The binder covered a patch of an Actinomycetota peptidase where several loops meet short stretches of strand and one face of a helix. The loops offered exposed hydrophobic side chains, while the helix carried acidic groups and the strands basic ones. The binder, an 84-residue minibinder, faced this surface with a β-sheet and its C-terminal helix.

Target sequence: MINLALDHVPYESCGLFAGPPGSMYVDTFFPIENVAPPERRREIYTLDGVGQLDAEKSADAAGSSILGVMHSHTHTLAYPSPTDVADAARFDEFGVWVFLIVSLEHPEPYMRAFRIRDAVIKEVPVAVEPG

Starting binder sequence: MLRDLPPPIQRALIEDAREAGGEIEDVFLVPRRGGLQYAVMIVYVPPNWRLRVYIVDPEAQSQRLVADVPIDEEELEALRRRYR

Backbone model:
């Protein structure tokens, strides 16, 4: 289970989230620019590389670890796309990130969380702590 | 492998695994920037396994845990194939 202890869950943003090293407790979110082409942003994201590096440095300086990545699907369900699986292979070398995916296809946003290792997708339960 | 690390780091990783209730089965070293390394450690905590990843600085003789996740037998076999 991953616990979200954020003051405000940024349903429309993408970026990296962090918390105590080795934990499943999220207390920090680093919004990062999605540099994917505008016509593709409904279903995919591409994090700005400078923003990603800055988030990693900030987490290290605070004694935290990057625990995973968050992004949204504007018109589809909250489930990893083929692009998400490819991104896991590129950026999550050890298969330790949680991929937090928000669906905005309906007026009420919903989210699901997954680990992706060697193209195998396993869901992780999500709990949102009261602010 | 574990023996490729400076002895103080070896002892620290063994101690960390025991504090997690387990024993080290494998350690794979993966290069990182600036002389640092990732230590990808498989810990057997019966009847399960955990994947623990550390950033290791051999010069400073330090290690820092950055990930600790459960893995099953199929994932364990895949990791062994990848890093053997």
């Amino acid at each position: 289970m991953i616990n979200l202890a954020l003051d405000h869950v940024p349903y429309e943003s993408c970026g990296l989230f962090a918390g105590p090293p080795g934990s499943m407790y999220v207390d920090t979110f680093f919004p990062i620019e999605n540099v994917a082409p505008p016509e593709r942003r409904r279903e995919i994201y591409t994090l700005d590389g400078v923003g990603q590096l800055d988030a990693e440095k900030s987490a290290d300086a605070a004694g935290s670890s990057i625990l995973g990545v968050m992004h949204s699907h504007t018109h589809t369900l909250a489930y990893p796309s083929p692009t998400d699986v490819a991104d896991a292979a590129r950026f999550d070398e050890f298969g330790v990130w949680v991929f937090l995916i928000v669906s905005l296809e309906h007026p009420e946003p919903y989210m699901r969380a997954f680990r992706i290792r060697d193209a195998v997708i396993k869901e992780v339960p999500v709990a949102v702590e009261p602010g | 492998m574990l023996r490729d690390l400076p002895p103080p780091i070896q002892r620290a990783l063994i101690e960390d695994a025991r504090e997690a209730g387990g024993e080290i089965e494998d350690v794979f070293l993966v290069p990182r920037r600036g002389g640092l390394q990732y230590a990808v450690m498989i810990v057997y905590v019966p009847p399960n396994w955990r994947l623990r990843v550390y950033i290791v600085d051999p010069e400073a003789q330090s290690q820092r845990l950055v990930a600790d996740v459960p893995i099953d037998e199929e994932e364990l076999e895949a990791l062994r194939r990848r890093y053997r």

All structures and binding effects described here were computed, not measured. Each round made one or more substitutions in the running best, the top design up to that point, and compared the variant with it.

## Round 1: V40Y, A67M and E75W

Seemingly, the variant carrying V40Y, A67M and E75W had a far lower predicted affinity than the starting design, which remained the running best. Originally, binder Val40 lay against target Phe94, binder Ala67 against target Val96, and binder Glu75 formed salt bridges with target Arg117 and Lys122. The variant could not be placed reliably on the target. All three side chains grew and a negative charge was lost, so no single substitution could be blamed.

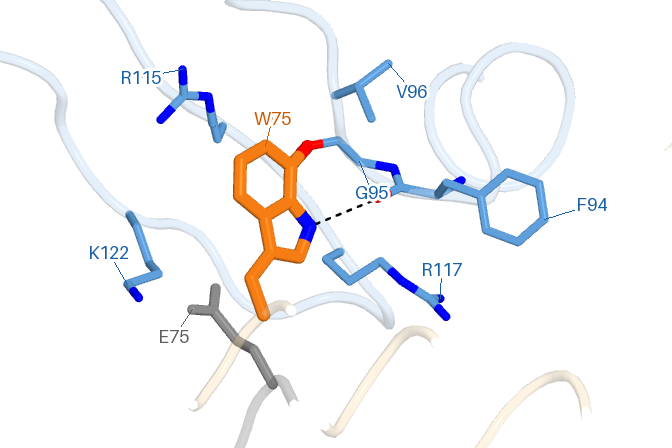
E75W near target Phe94, Arg117 and Lys122, with the old side chain in gray, the new one in orange and target residues in blue. Only one of the repeated predictions is pictured each time, with dashes for its possible hydrogen bonds; some don't hold up in repeat predictions, and the text doesn't count them.

## Round 2: D72S

According to the structural model, D72S increased binding, and the variant became the running best. Binder Asp72, in a loop, had formed a salt bridge with target Lys122, which the shorter, neutral serine only grazed. Elsewhere, the backbone of binder Pro70 gained a hydrogen bond to target Arg117, and binder Tyr83 now rested against target Glu93 and hydrogen-bonded to it. These gains may have outweighed the lost ion pair.

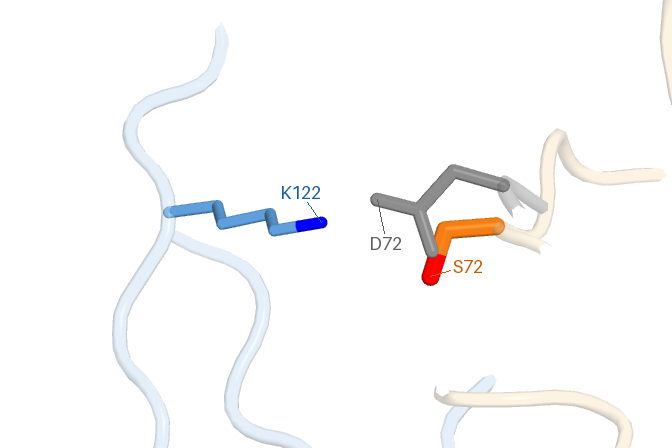
D72S beside target Lys122.

## Round 3: E75W

In the E75W variant, predicted recognition of the target was far poorer than in the running best, and the substitution was dropped. Binder Glu75, on the C-terminal helix, had leaned on target Arg117 and paired with both it and target Lys122. With tryptophan there, no dependable binding arrangement emerged. With serine at binder position 72, losing Glu75 left those basic residues without either original acidic partner, a possible reason for the decline.

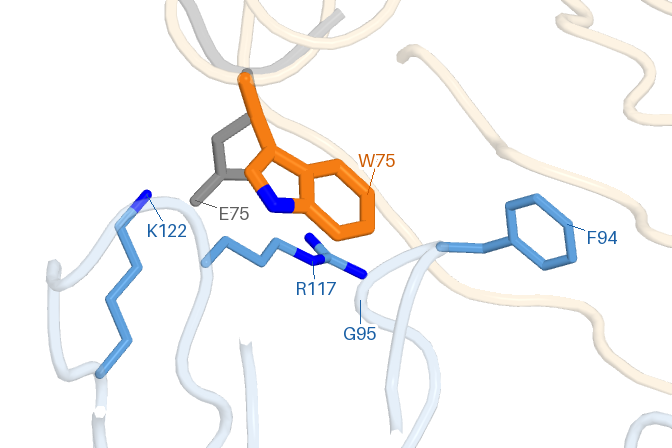
E75W laid onto the earlier design's pose, with target Phe94, Gly95, Arg117 and Lys122.

## Round 4: L65Y

One would expect the L65Y variant to bind far more weakly than the running best, so leucine stayed. Binder Leu65, in the fourth strand, sat against target Gly22, and the tyrosine variant had no well-defined position on the target. Glycine lets a neighbor come right up to the backbone, and a long, rigid ring with a polar tip may have fitted that close approach poorly.

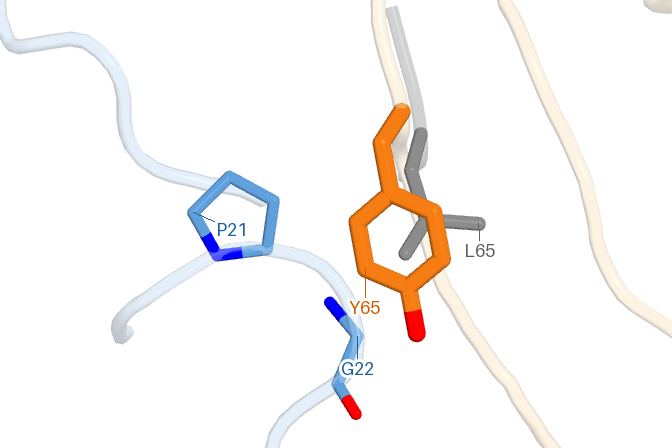
L65Y laid onto the earlier design's pose, beside target Pro21 and Gly22.

## Round 5: E75Q

The predicted binding verdict for E75Q was much worsened, and the running best stood. Glutamine has nearly the shape of glutamate but no charge. The salt bridges from binder position 75 to target Arg117 and Lys122 disappeared, and the binder settled in a different pose, with its Gln75 just brushing target Asp48. This suggested that the charge helped hold this version of the binder in place.

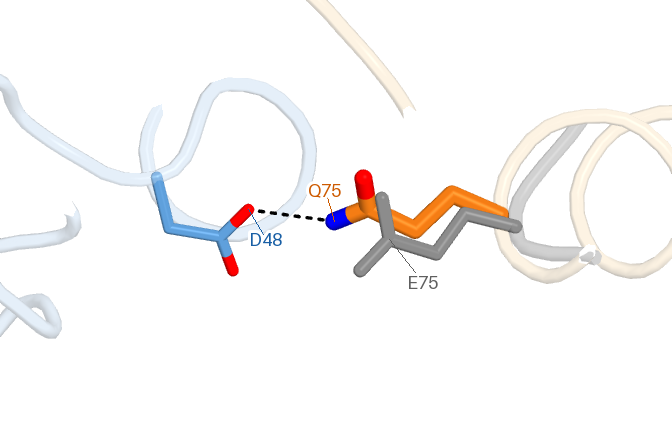
E75Q near target Asp48, with the old binder laid onto the new pose.

## Round 6: Y38W

The Y38W variant's predicted affinity appeared about the same as that of the running best, and tyrosine was retained. Binder Tyr38, in the second strand, lay against target Phe94, and tryptophan did likewise. Either aromatic side chain could apparently cover this part of the phenyl ring, with no evident benefit from the larger one.

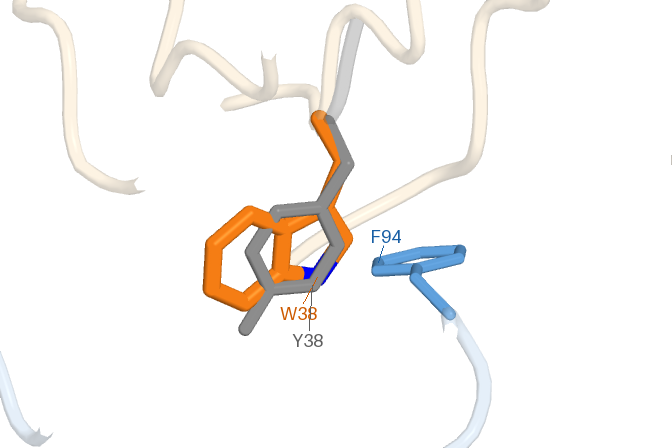
Y38W against target Phe94.

## Round 7: R33I, V53F and V66S

In the structural model, R33I, V53F and V66S together greatly decreased binding, and none was kept. Binder Arg33 had formed a salt bridge with target Glu56, binder Val53 had contacted target Phe94, and the backbone of binder Val66 had hydrogen-bonded to target Ser65. The variant's placement was uncertain. The lost charge, crowding near the target's Phe94 and serine's weaker preference for strands were all plausible causes.

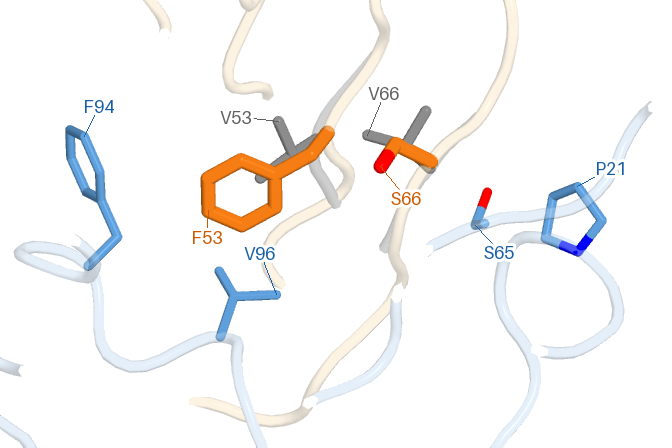
V66S and V53F with target Pro21, Ser65, Phe94 and Val96.

## Round 8: M1R

With M1R, modelled recognition of the target was roughly equal to that of the running best, which stayed unchanged. Neither methionine nor arginine at the binder's N-terminus made lasting contact with the target. Elsewhere, binder Arg32 lost its salt bridge to target Asp60, binder Leu51 its contact with target Val96, and binder Val66 its backbone hydrogen bond to target Ser65. The contacts did not explain why these losses cost so little.

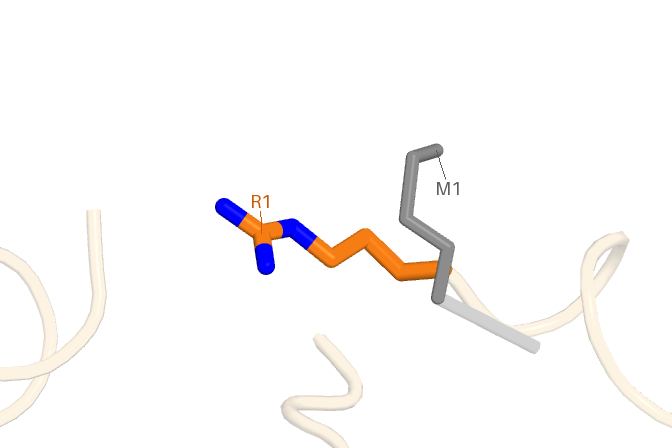
M1R, with no target residue close enough to be drawn.

## Round 9: V40K

The V40K variant would be expected to bind much more weakly than the running best, and it was set aside. Binder Val40, in the second strand, was part of the hydrophobic cluster around target Phe94. With lysine, no trustworthy complex was obtained. A long, charged side chain probably suited this site poorly, since burying its amino group would mean giving up water without a nearby compensating partner.

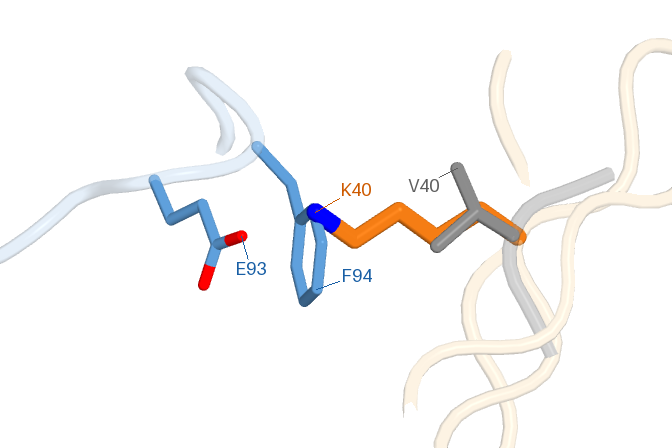
V40K laid onto the earlier design's pose, near target Glu93 and Phe94.

## Round 10: V66A, A67G and D68Q

For V66A, A67G and D68Q together, the computed verdict was far weaker binding, so the running best stood. These neighbors in the binder's fourth strand had supplied, respectively, a backbone hydrogen bond to target Ser65, contact with target Val96 and contact with target Gly22. The variant found no reliable seat. Alanine and especially glycine favor strands less than the residues they replaced, so the strand may have loosened, though the individual effects could not be separated.

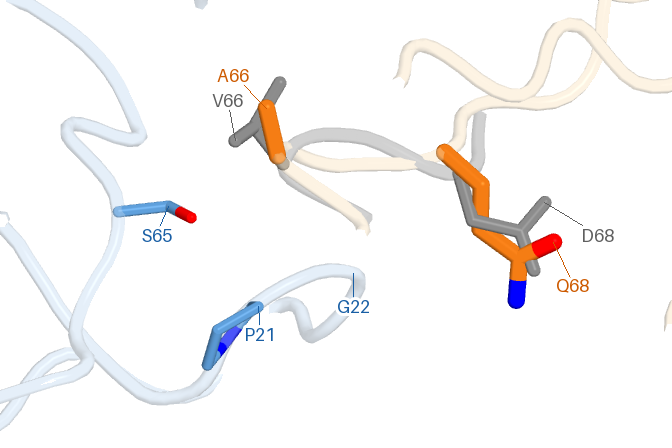
V66A and D68Q laid onto the earlier design's pose, with target Pro21, Gly22 and Ser65.

## Round 11: V66N

Seemingly, V66N raised predicted affinity above that of the running best, and it was carried forward alongside D72S. Binder Asn66 kept the backbone hydrogen bond that valine had made to target Ser65. The gains lay elsewhere: binder Arg33 added contact with target Leu53 and a salt bridge to target Asp60, and binder Leu51 met target Phe94. A polar amide beside the target's serine may have let the sheet settle better, although the local contacts did not establish this.

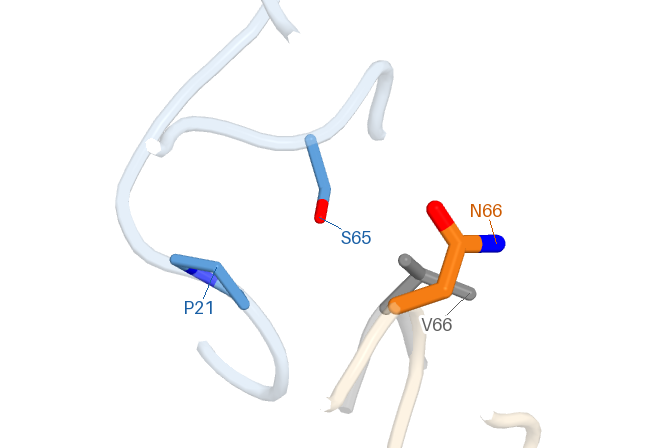
V66N beside target Pro21 and Ser65.

## Round 12: S72D

According to the model, S72D left binding essentially unaffected, and the running best kept its serine. Restoring aspartate at binder position 72 turned a glancing contact with target Lys122 back into a salt bridge. As in round 2, that bridge brought no net advantage, perhaps because water competes well for charged groups on a loop.

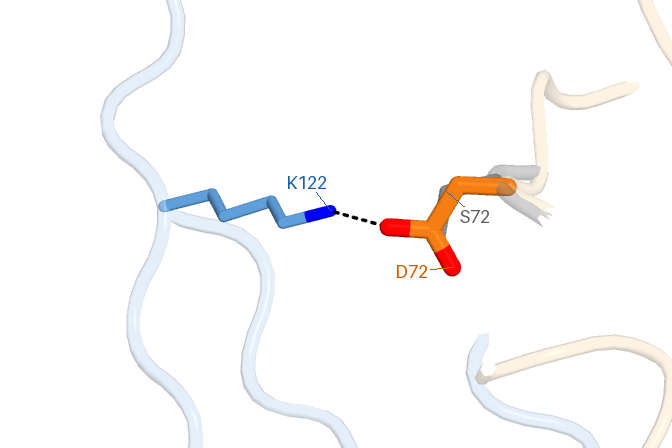
S72D beside target Lys122.

## Round 13: R33K, V40I and E75K

In the variant with R33K, V40I and E75K, predicted recognition was far poorer than in the running best, and all three were discarded. Binder Arg33 had lain along target Leu53 while pairing with target Glu56 and Asp60, and binder Val40 had touched target Phe94. No convincing complex formed in the model. The likeliest culprit was E75K, which put a positive charge where glutamate had paired with target Arg117 and Lys122, but the two conservative substitutions could also have contributed.

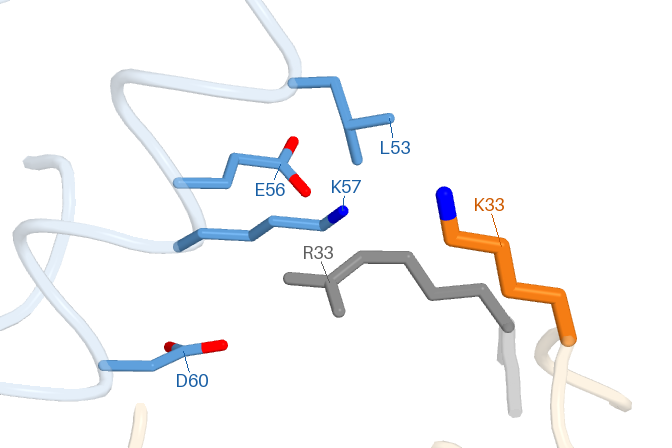
R33K laid onto the earlier design's pose, with target Leu53, Glu56, Lys57 and Asp60.

## Round 14: L51F, R64V and A67L

One would expect L51F, R64V and A67L together to weaken binding greatly, and the running best was retained. Binder Leu51 and Ala67 had rested on target Phe94 and Val96 respectively, while binder Arg64 had formed a salt bridge with target Asp60. The variant could not be positioned with confidence. Extra bulk against the target's hydrophobic loop, the missing ion pair, or both may have been responsible.

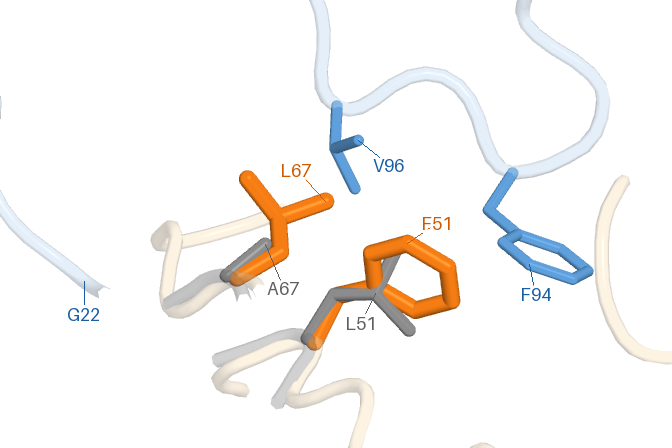
L51F and A67L laid onto the earlier design's pose, near target Gly22, Phe94 and Val96.

## Round 15: A67S

The predicted binding verdict for A67S was worsened, so alanine stayed. Binder Ser67 still lay against target Val96, and binder Asn66 even gained a backbone-to-backbone hydrogen bond with target Gly22. Placing a hydroxyl against the target's nonpolar valine probably cost more than that bond returned.

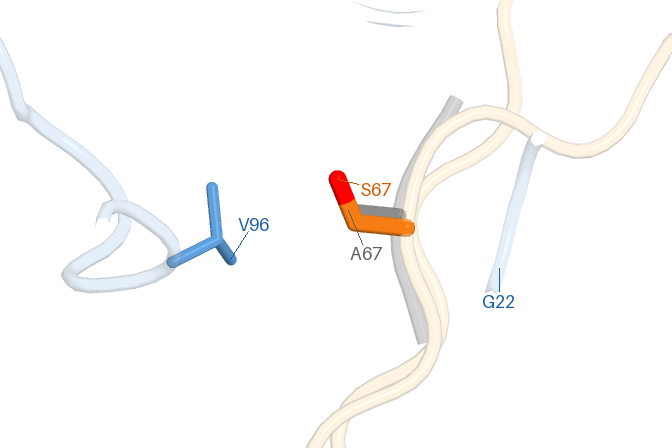
A67S with target Gly22 and Val96.

## Round 16: L51W

The L51W variant's predicted affinity appeared far lower than that of the running best, and leucine was kept. Binder Leu51, in the third strand, had contacted target Phe94, whereas the tryptophan variant had no dependable pose. The indole was probably too large for this spot, a reading consistent with round 14, where phenylalanine was among the substitutions.

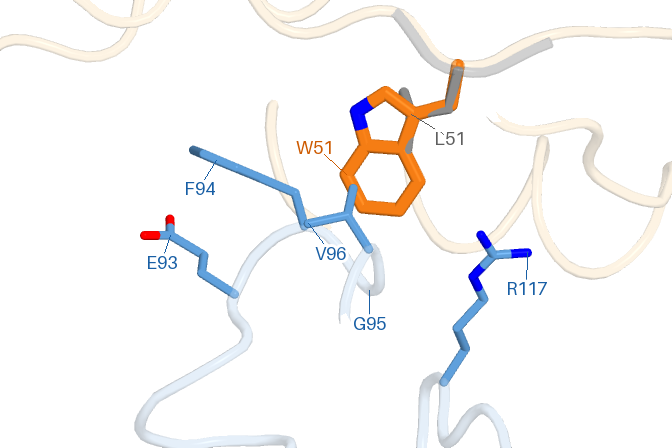
L51W laid onto the earlier design's pose, near target Phe94, Gly95, Val96 and Arg117.

## Round 17: R82K

In the structural model, R82K left binding about the same, and the running best kept arginine. Binder Arg82, near the end of the C-terminal helix, had hydrogen-bonded to the backbone of target Glu93 and formed a salt bridge with target Asp118. Lysine preserved only the hydrogen bond, suggesting that this ion pair contributed little.

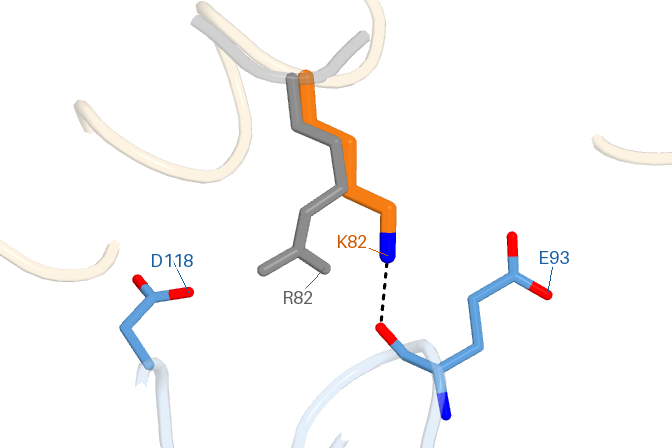
R82K with target Glu93 and Asp118.

## Round 18: I71M, S72D and E75W

With I71M, S72D and E75W, predicted recognition of the target improved, and the variant became the running best. Binder Met71, like isoleucine before it, only skimmed target Arg117, while binder Asp72 regained the salt bridge to target Lys122. Binder Trp75 gave up glutamate's salt bridges but lay against target Phe94, Gly95, Arg117 and Asp118 and hydrogen-bonded to the Phe94 backbone. Binder Tyr83 no longer rested against target Glu93.

E75W alone had sharply lowered predicted binding in round 3, and S72D alone had been neutral in round 12. Asp72 may have satisfied the target's Lys122, freeing position 75 for a broad aromatic contact. However, Met71 was also new, Asn66 had arrived since round 3, and the round 1 variant had fared badly despite carrying both Asp72 and Trp75. The gain could be credited only to the combination.

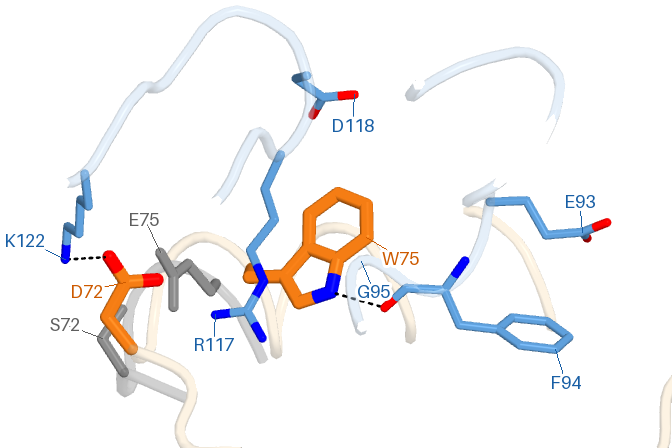
E75W and S72D with target Phe94, Gly95, Arg117, Asp118 and Lys122.

## The resulting design

The round 18 variant was the overall best, with a confidently modelled interface and far better predicted binding than the starting design. It differed from the start by V66N, I71M and E75W, as position 72 had returned to aspartate. In this complex, binder Asn66 hydrogen-bonded to target Ser65 through both its backbone and its side chain.

Final binder sequence: MLRDLPPPIQRALIEDAREAGGEIEDVFLVPRRGGLQYAVMIVYVPPNWRLRVYIVDPEAQSQRLNADVPMDEEWLEALRRRYR

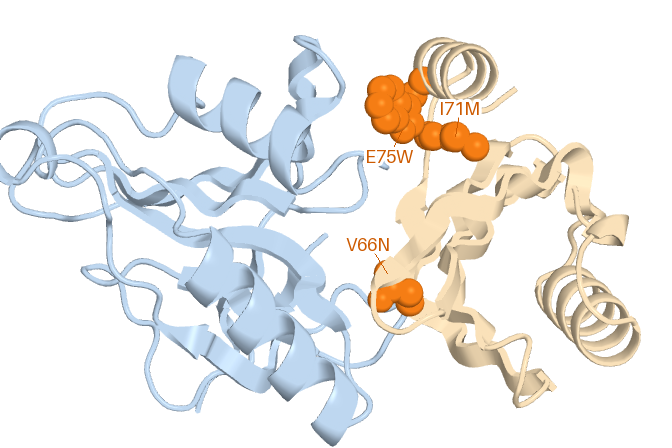
The whole final complex, with the target in pale blue, the binder in pale orange and the side chains that differ from the start as orange spheres.

## What the target wants from a binder

The predictions favored a close-fitting hydrophobic surface around target Phe94 and Val96. On the binder, this meant valines at 30, 40, 53 and 69, leucine at 51, alanine at 67, and aromatics at 38 and 83, with either tyrosine or tryptophan serving at 38. They argued against lysine at 40, tryptophan at 51 and serine at 67.

Around that center, the favored designs placed binder Arg32, Arg33 and Arg64 opposite the target's acidic helix at Glu56 and Asp60. Along the binder's fourth strand, leucine was preferred to tyrosine at 65, beside target Pro21 and Gly22, and asparagine to valine at 66, beside target Ser65.

Near target Arg117 and Lys122, every favored design kept an acidic residue at binder position 72 or 75, and stripping both was consistently unfavorable. Tryptophan at 75 was favored only in the company of Asn66, Met71 and Asp72, so those binder residues are best carried over as a set.